# A nanobody against aromatic ring hydroxylase

The starting design is a nanobody of 122 residues that sits against a helix of its target, an aromatic ring hydroxylase, and reaches the loops nearby. All structures and binding effects described here are predicted by computation, not measured in a laboratory.

Target sequence: MGMIQELNEERVIELLKECKDPELGIDVWTLGLIYEIKVTSSAVKIKMTLTSPTCPFGQMMISEIKDRLKLSGGASEVDVELTFNPPWEPPTKVRTMLGI

Starting nanobody: AVQLQASGGGFVQPGGSLRLSCAASGFTVSDADMGWFRQAPGKEREFVSAIAPSGGGQYYADSVKGRFTISRDNSKNTVYLQMNSLRAEDTATYYCAADVKNSRSNSGITYWGQGTQVTVSS

Co-folded model of the target and the binder:
Amino acid sequence: MGMIQELNEERVIELLKECKDPELGIDVWTLGLIYEIKVTSSAVKIKMTLTSPTCPFGQMMISEIKDRLKLSGGASEVDVELTFNPPWEPPTKVRTMLGI
Amino acid sequence: AVQLQASGGGFVQPGGSLRLSCAASGFTVSDADMGWFRQAPGKEREFVSAIAPSGGGQYYADSVKGRFTISRDNSKNTVYLQMNSLRAEDTATYYCAADVKNSRSNSGITYWGQGTQVTVSS
């Protein structure tokens, strides 16, 4: 259709599913890395973790999320808070996908 | 191979105008979210404008609304940024970007062009 989808939590989740962890090839939403999403008008705040505190791709993944939410989501501001409290625990689906 | 070629930068006096072009190959611009970002020395990369796939709309950063217009010419597979009423703070390297979807893998890939310099003399 011709209409731009409204920026809301559902749209943010759709876009996050397109952002993959470069080591695992699984998107950040399915991996369970996203702890919190807040959308206010055109601003998005995300609280998230990484599979490890020493992940060397953390800043690249955060940059991709910000760029995609702006470019494809129409967000004017994106703030990403990285936390390891609680530490990441892979969801059951992810454990099955990874054979762990 | 996906390629984005940005051009049209230059020197301009405050109040002047420039039009940037982003010629794409390897995909159809009407099927992608296309946009412009800019980066001044010592600053973080800043979103400027985007245009959604065909039938979608346009988005602008607050700092450029009413002065910049993004558009698409499908016959040339090219996206443009018309920049009017330029100010010193618009001085930056401008980058074209495209979010190209792979529907088979439900993944997006963001491609970046080489920058084109815009300098608004003070």
């Amino acid at each position: 259709m011709g209409m731009i989808q409204e920026l809301n939590e559902e749209r943010v989740i759709e876009l996050l599913k397109e952002c993959k962890d470069p080591e695992l090839g699984i998107d950040v939403w399915t991996l369970g890395l996203i702890y919190e999403i807040k959308v206010t008008s055109s601003a998005v705040k995300i609280k998230m973790t990484l599979t490890s505190p020493t992940c060397p791709f953390g800043q690249m993944m955060i940059s991709e999320i910000k760029d995609r939410l702006k470019l494809s989501g129409g967000a004017s501001e994106v703030d990403v808070e990285l936390t390891f409290n609680p530490p990441w625990e892979p969801p059951t689906k992810v454990r099955t996908m990874l054979g762990i | 191979a996906v390629q984005l070629q940005a051009s049209g930068g230059g020197f301009v006096q405050p109040g002047g105008s420039l039009r940037l072009s982003c010629a794409a190959s390897g995909f159809t611009v009407s099927d992608a979210d296309m946009g412009w970002f800019r980066q001044a020395p010592g600053k973080e990369r800043e979103f400027v404008s985007a245009i959604a796939p065909s039938g979608g709309g346009q988005y602008y950063a607050d700092s450029v609304k009413g002065r910049f217009t993004i558009s698409r010419d499908n016959s040339k597979n090219t996206v443009y940024l018309q920049m009017n009423s330029l100010r010193a703070e618009d001085t930056a390297t401008y980058y074209c970007a495209a979010d190209v979807k792979n529907s088979r893998s439900n993944s997006g890939i963001t491609y970046w062009g080489q920058g084109t310099q815009v300098t608004v003399s003070s």

Numbering runs sequentially along each chain and follows no antibody scheme. The binder's Asp33, Phe37, Ala50 and Asp99 gather around target Leu71, while its Phe47 rests on target Lys70. Framework residues Arg45 and Trp112 meet target Asp67. Among the binding loops, CDR2 lays Tyr59 against target Ile4 and Gly74, and CDR3 faces a charged patch that includes target Glu18, Lys20 and Arg68.

## The loops around the target helix

The first variant changes binder Gly108 to Asp in CDR3, where the glycine backbone hydrogen-bonds to target Arg68. Its predicted affinity, set against the starting design, comes out behind. No reliable pose emerges, but another carboxylate may be unwelcome where binder Asp99 already pairs with Arg68. The starting design remains the template, the best design so far and the one on which the next variant is built.

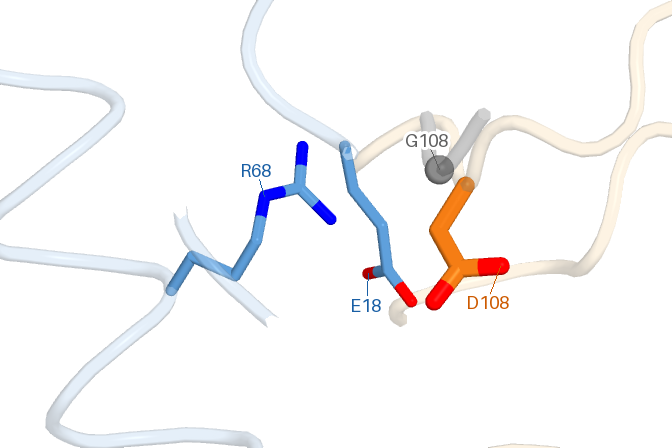
Gly108 to Asp is laid onto the template's pose near target Glu18 and Arg68, with the old residue gray, the new one orange and target residues blue. Each close-up shows one of several predicted models, with close polar atoms joined by dashes; the text counts only contacts that most of the models share.

Binder Ala52, in CDR2, only grazes target Ile4. Per the model, binding after mutation of Ala52 to Thr moves downward relative to the template. The variant cannot be placed with confidence, so the contacts offer no explanation, although a branched side chain might fit poorly in this particular pose.

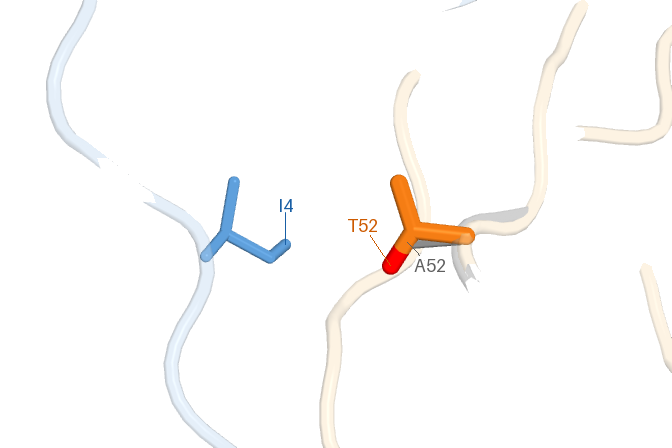
Ala52 to Thr is overlaid on the template's pose beside target Ile4.

In CDR3, binder Lys101 lies against target Glu18 and forms a salt bridge with it, close to the like charge of target Arg68. Consider Lys101 to Pro, which tends to worsen predicted binding. Its pose is uncertain. Proline removes the positive charge and restricts the backbone, and either change could account for the loss.

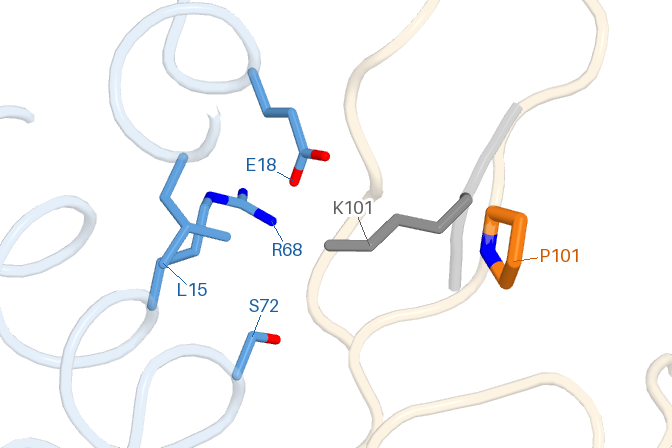
Lys101 to Pro is shown on the template's pose with target Leu15, Glu18, Arg68 and Ser72.

The next variant combines Asp99 to Leu with Gly108 to Asp in CDR3. Binder Asp99 forms a salt bridge with target Arg68, touches Leu71 and hydrogen-bonds to Ser72, with the negative Glu18 close by; Gly108 meets Arg68 through its backbone. The double variant is predicted to bind the target far better, and it becomes the template.

The pose shifts so that Leu99 lies against Arg68 and Asp108 takes over the salt bridge, despite having target Glu64 nearby. Binder Phe47, Tyr59 and Asn106 gain contacts with target Ser76, Gly73 and Pro22, respectively. Binder Arg45 loses its bridge to Asp67, and the packing of Lys101 on Glu18 and Ser107 on Lys20 lapses. Since Asp108 alone is unfavorable, the gain plausibly comes from relocating the negative charge, leaving a hydrophobic neighbor and a single acidic partner at Arg68. Leu99 is not tested alone, so its share is unknown.

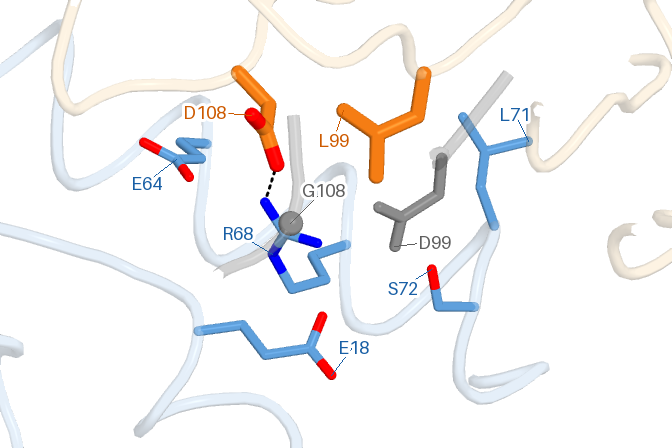
Asp99 to Leu and Gly108 to Asp appear among target Glu18, Glu64, Arg68, Leu71 and Ser72.

## The end of the helix, CDR2 and CDR1

Another pair of binder mutations changes Tyr59 to Arg and Leu99 to Gln. The tyrosine covers target Ile4, Ser72, Gly73 and Gly74 and hydrogen-bonds to the Ser72 backbone, while the leucine leans on Arg68. The computed affinity of this variant, set against the template, comes out far behind.

In a shifted pose, Arg59 hydrogen-bonds to the backbone of target Lys70 and Leu71, and Gln99 to Arg68 and Ser72. Binder Asp33 no longer packs against Leu71, nor Phe47 against Ser76, and Asn106 loses its bond to Pro22. The new hydrogen bonds may fail to repay the lost packing and the cost of stripping water from polar groups, but the effects of the two mutations cannot be separated.

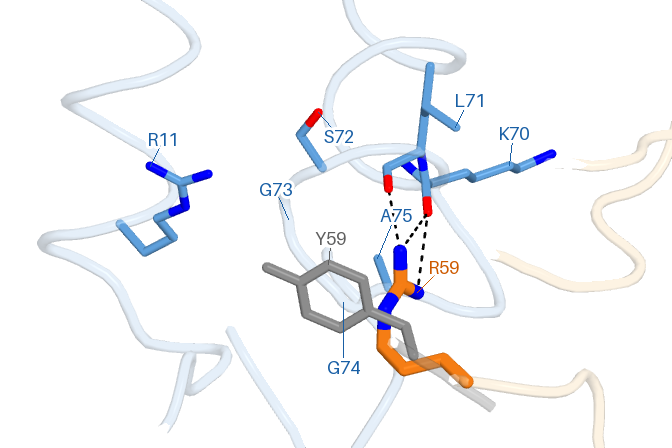
Tyr59 to Arg is shown with target Arg11 and the stretch from Lys70 to Ala75.

A single mutation, binder Tyr59 to Gln, replaces the same ring over target Ile4 and Ser72 to Gly74 while keeping Leu99. Modelled binding moves sharply downward from the template. There is no dependable pose to inspect. Glycines leave their backbone exposed, and a flexible amide probably covers such a surface less well than a flat ring.

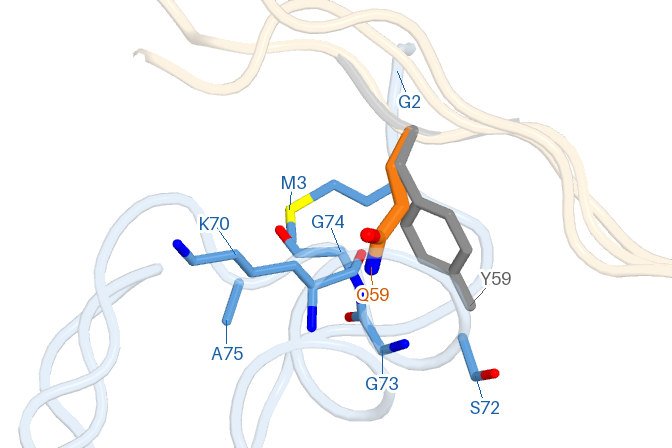
Tyr59 to Gln is laid onto the template's pose near target Met3, Lys70 and Ser72 to Ala75.

Consider binder Tyr59 to Val, which puts a small hydrocarbon at the same glycine-rich turn and is predicted to worsen binding greatly. This complex is also poorly defined. Valine is presumably too short to span the turn, which suggests that hydrophobic character alone is insufficient here.

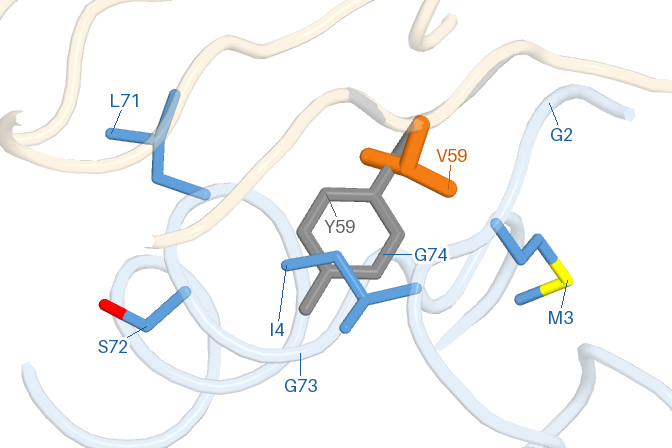
Tyr59 to Val is overlaid on the template's pose beside target Met3, Ile4 and Leu71 to Gly74.

Binder Met34 to Val alters a CDR1 residue that has only glancing contact with target Leu71. The variant is expected to bind the target far worse than the template. Valine keeps that marginal contact, and binder Tyr59 and Asp108 even gain contacts with target Gln5 and Glu64, so the interface does not explain the result. This position usually points into a nanobody's core, where a shorter side chain could weaken support for the loops.

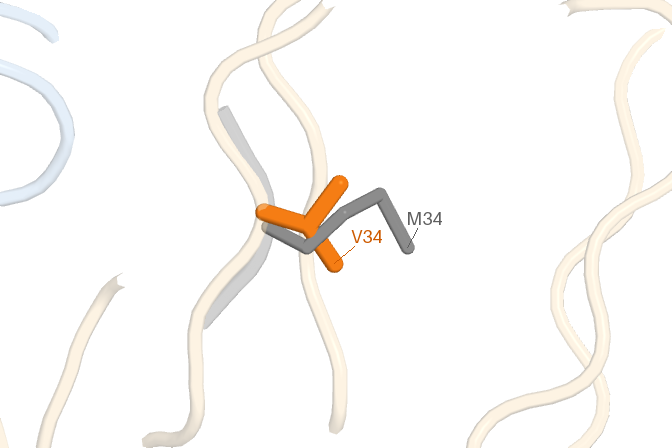
Met34 to Val is shown with no target residue close enough to draw.

## CDR3 at target Pro22 and Arg68

Binder Asn106 to Gly removes a side chain from a residue that nestles against target Lys20, Pro22 and Gly25 and hydrogen-bonds to the Pro22 backbone. The variant's predicted affinity comes out far behind the template's. The model settles on no clear pose. Glycine probably gives up an anchor on this target loop while making CDR3 more flexible.

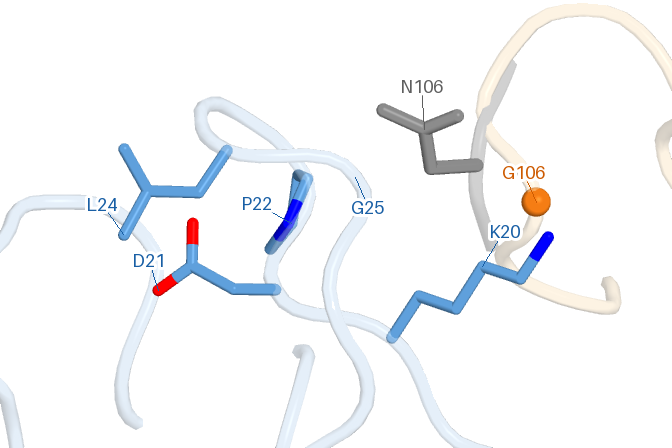
Asn106 to Gly is placed on the template's pose with target Lys20, Asp21, Pro22, Leu24 and Gly25.

Binder Asp108 to Tyr replaces the acid that pairs with target Arg68 and lies near Glu64. Per the model, binding moves steeply downward relative to the template. Without a trustworthy pose the cause is an inference: any relief of repulsion from Glu64 seems outweighed by the lost salt bridge or the bulk of the ring.

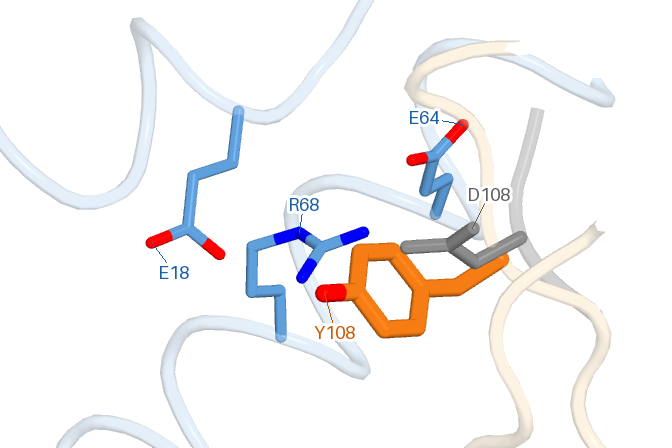
Asp108 to Tyr is laid onto the template's pose among target Glu18, Glu64 and Arg68.

## The flanks of the helix

In the present template, binder Ala52 has no persistent contact with the target. Consider Ala52 to Thr in this setting, where it tends to improve predicted binding; the mutation is carried forward. Threonine brushes target Leu71 and Ser72 and may fill a small gap, though such light contact is only a partial explanation. The same mutation is unfavorable in the starting design, so its value apparently depends on the pose that comes with Leu99 and Asp108.

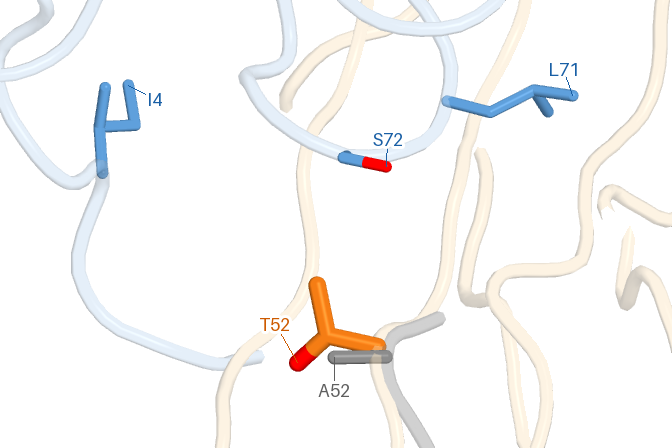
Ala52 to Thr appears beside target Ile4, Leu71 and Ser72.

Binder Asn106 to Val changes the residue that hydrogen-bonds to the target's Pro22 backbone and touches Pro22 and Gly25. The variant is predicted to bind the target worse than the template. Valine rests against Lys20 and Pro22, but the hydrogen bond is gone. Taken with the glycine variant, this suggests that both packing and the polar bond contribute.

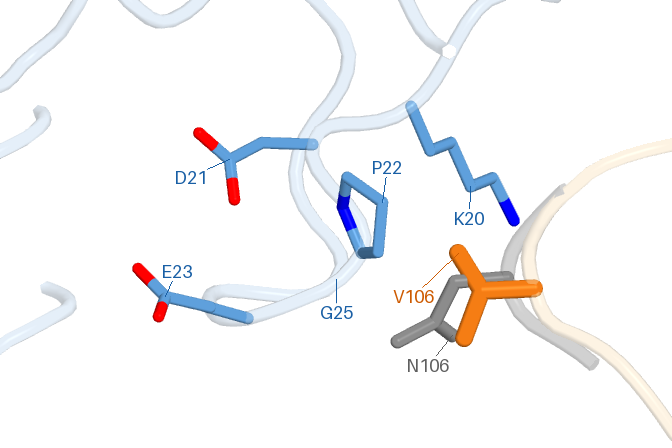
Asn106 to Val is shown along target Lys20 to Glu23 and Gly25.

Binder Thr110 to Ile alters a CDR3 residue that touches target Asp67 and hydrogen-bonds to it. The modelled affinity of the variant, set against the template, comes out far behind. Isoleucine contacts Asp67 and Arg68, and the pose shifts. Binder Arg45 regains its bridge to Asp67, but Asp108 approaches the like charge of target Glu18, Asn106 leaves Pro22 and Phe47 leaves Ser76. A likely cause is that a hydrocarbon cannot satisfy the carboxylate as a hydroxyl does.

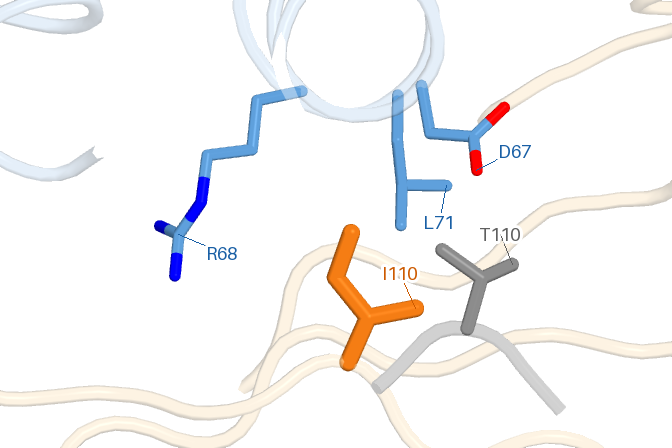
Thr110 to Ile appears with target Asp67, Arg68 and Leu71.

## CDR2 and its surroundings

Binder Pro53, in CDR2, makes no lasting contact with the target. Per the model, binding after mutation of Pro53 to Gly moves upward, and this variant becomes the template. Glycine makes no lasting contact either. However, binder Thr52 now settles against target Ser72, and the backbone of binder Gln58 hydrogen-bonds to the backbone of target Met3 and Gln5. Removing the proline ring probably frees CDR2 to align with the target's N-terminal segment.

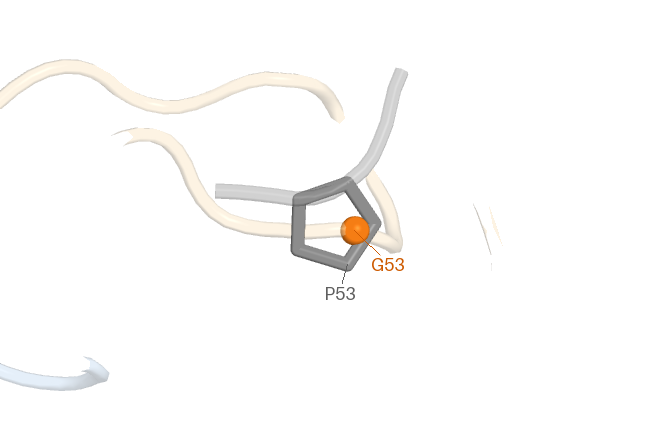
Pro53 to Gly is shown without target residues, none being near enough to draw.

Binder Tyr59 now lies across target Gln5, Glu6, Ser72, Gly73 and Gly74. Consider Tyr59 to Phe, which tends to leave predicted binding about the same; the template keeps its tyrosine. Phenylalanine still covers Ser72 to Gly74 but no longer reaches Gln5 or Glu6. Also lost are the links from binder Gln58, Tyr60 and Lys65 to target Gln5, Ile4 and Glu6, respectively. The ring on the turn therefore seems to matter more than the hydroxyl or these outlying contacts.

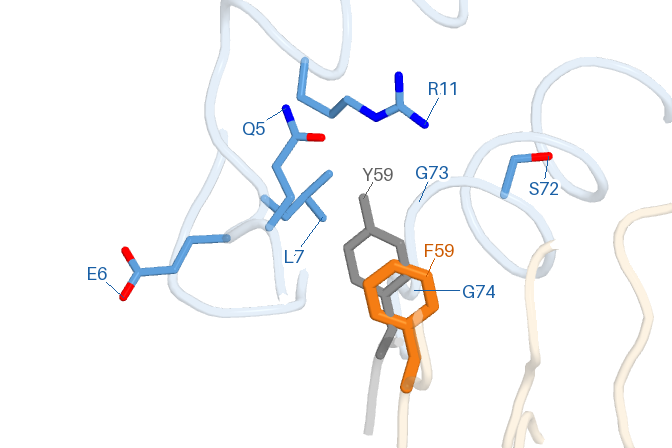
Tyr59 to Phe is shown with target Gln5 to Leu7, Arg11 and Ser72 to Gly74.

Binder Tyr59 to Gln is also made in this template, where the ring touches both the turn and target Gln5 and Glu6. Computed binding moves far downward, and the template is retained. No convincing pose results, and the added backbone pairing of CDR2 apparently cannot make up for the missing ring.

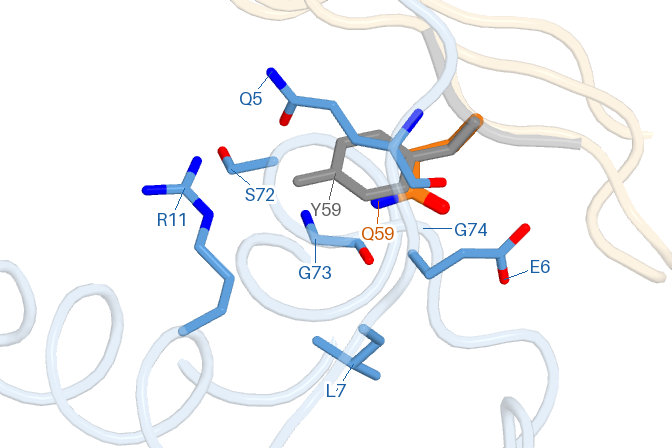
Tyr59 to Gln is laid onto the template's pose near target Gln5 to Leu7, Arg11 and Ser72 to Gly74.

## The interface as a whole

The best design overall carries Ala52 to Thr, Pro53 to Gly, Asp99 to Leu and Gly108 to Asp. It is predicted to bind far better than the starting design, and its interface is modelled with confidence.

Final nanobody: AVQLQASGGGFVQPGGSLRLSCAASGFTVSDADMGWFRQAPGKEREFVSAITGSGGGQYYADSVKGRFTISRDNSKNTVYLQMNSLRAEDTATYYCAALVKNSRSNSDITYWGQGTQVTVSS

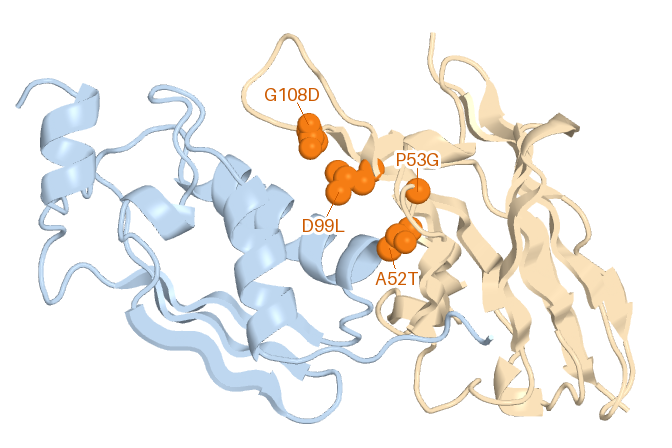
The whole final complex is shown with the target pale blue, the binder pale orange and the side chains that differ from the start as orange spheres.

The predictions favor a binder that surrounds target Leu71, here with Asp33, Phe37, Ala50, Ala97 and Leu99, and meets target Arg68 with leucine at 99 together with aspartate at 108. They favor an aromatic ring at binder position 59, tyrosine or phenylalanine, over the target's glycine-rich turn. Small hydrogen-bonding side chains suit the flanks, with Asn106 at the target's Pro22 backbone and Thr110 at its Asp67. In this pose, Thr52 and a flexible Gly53 improve the predicted fit of CDR2.

The predictions disfavor acids at both 99 and 108, a bulky ring at 108, nonaromatic residues at 59, and loss of the polar groups at 106 or 110. They also count against proline at 101 and valine in place of Met34, a residue that appears to matter although it scarcely reaches the target.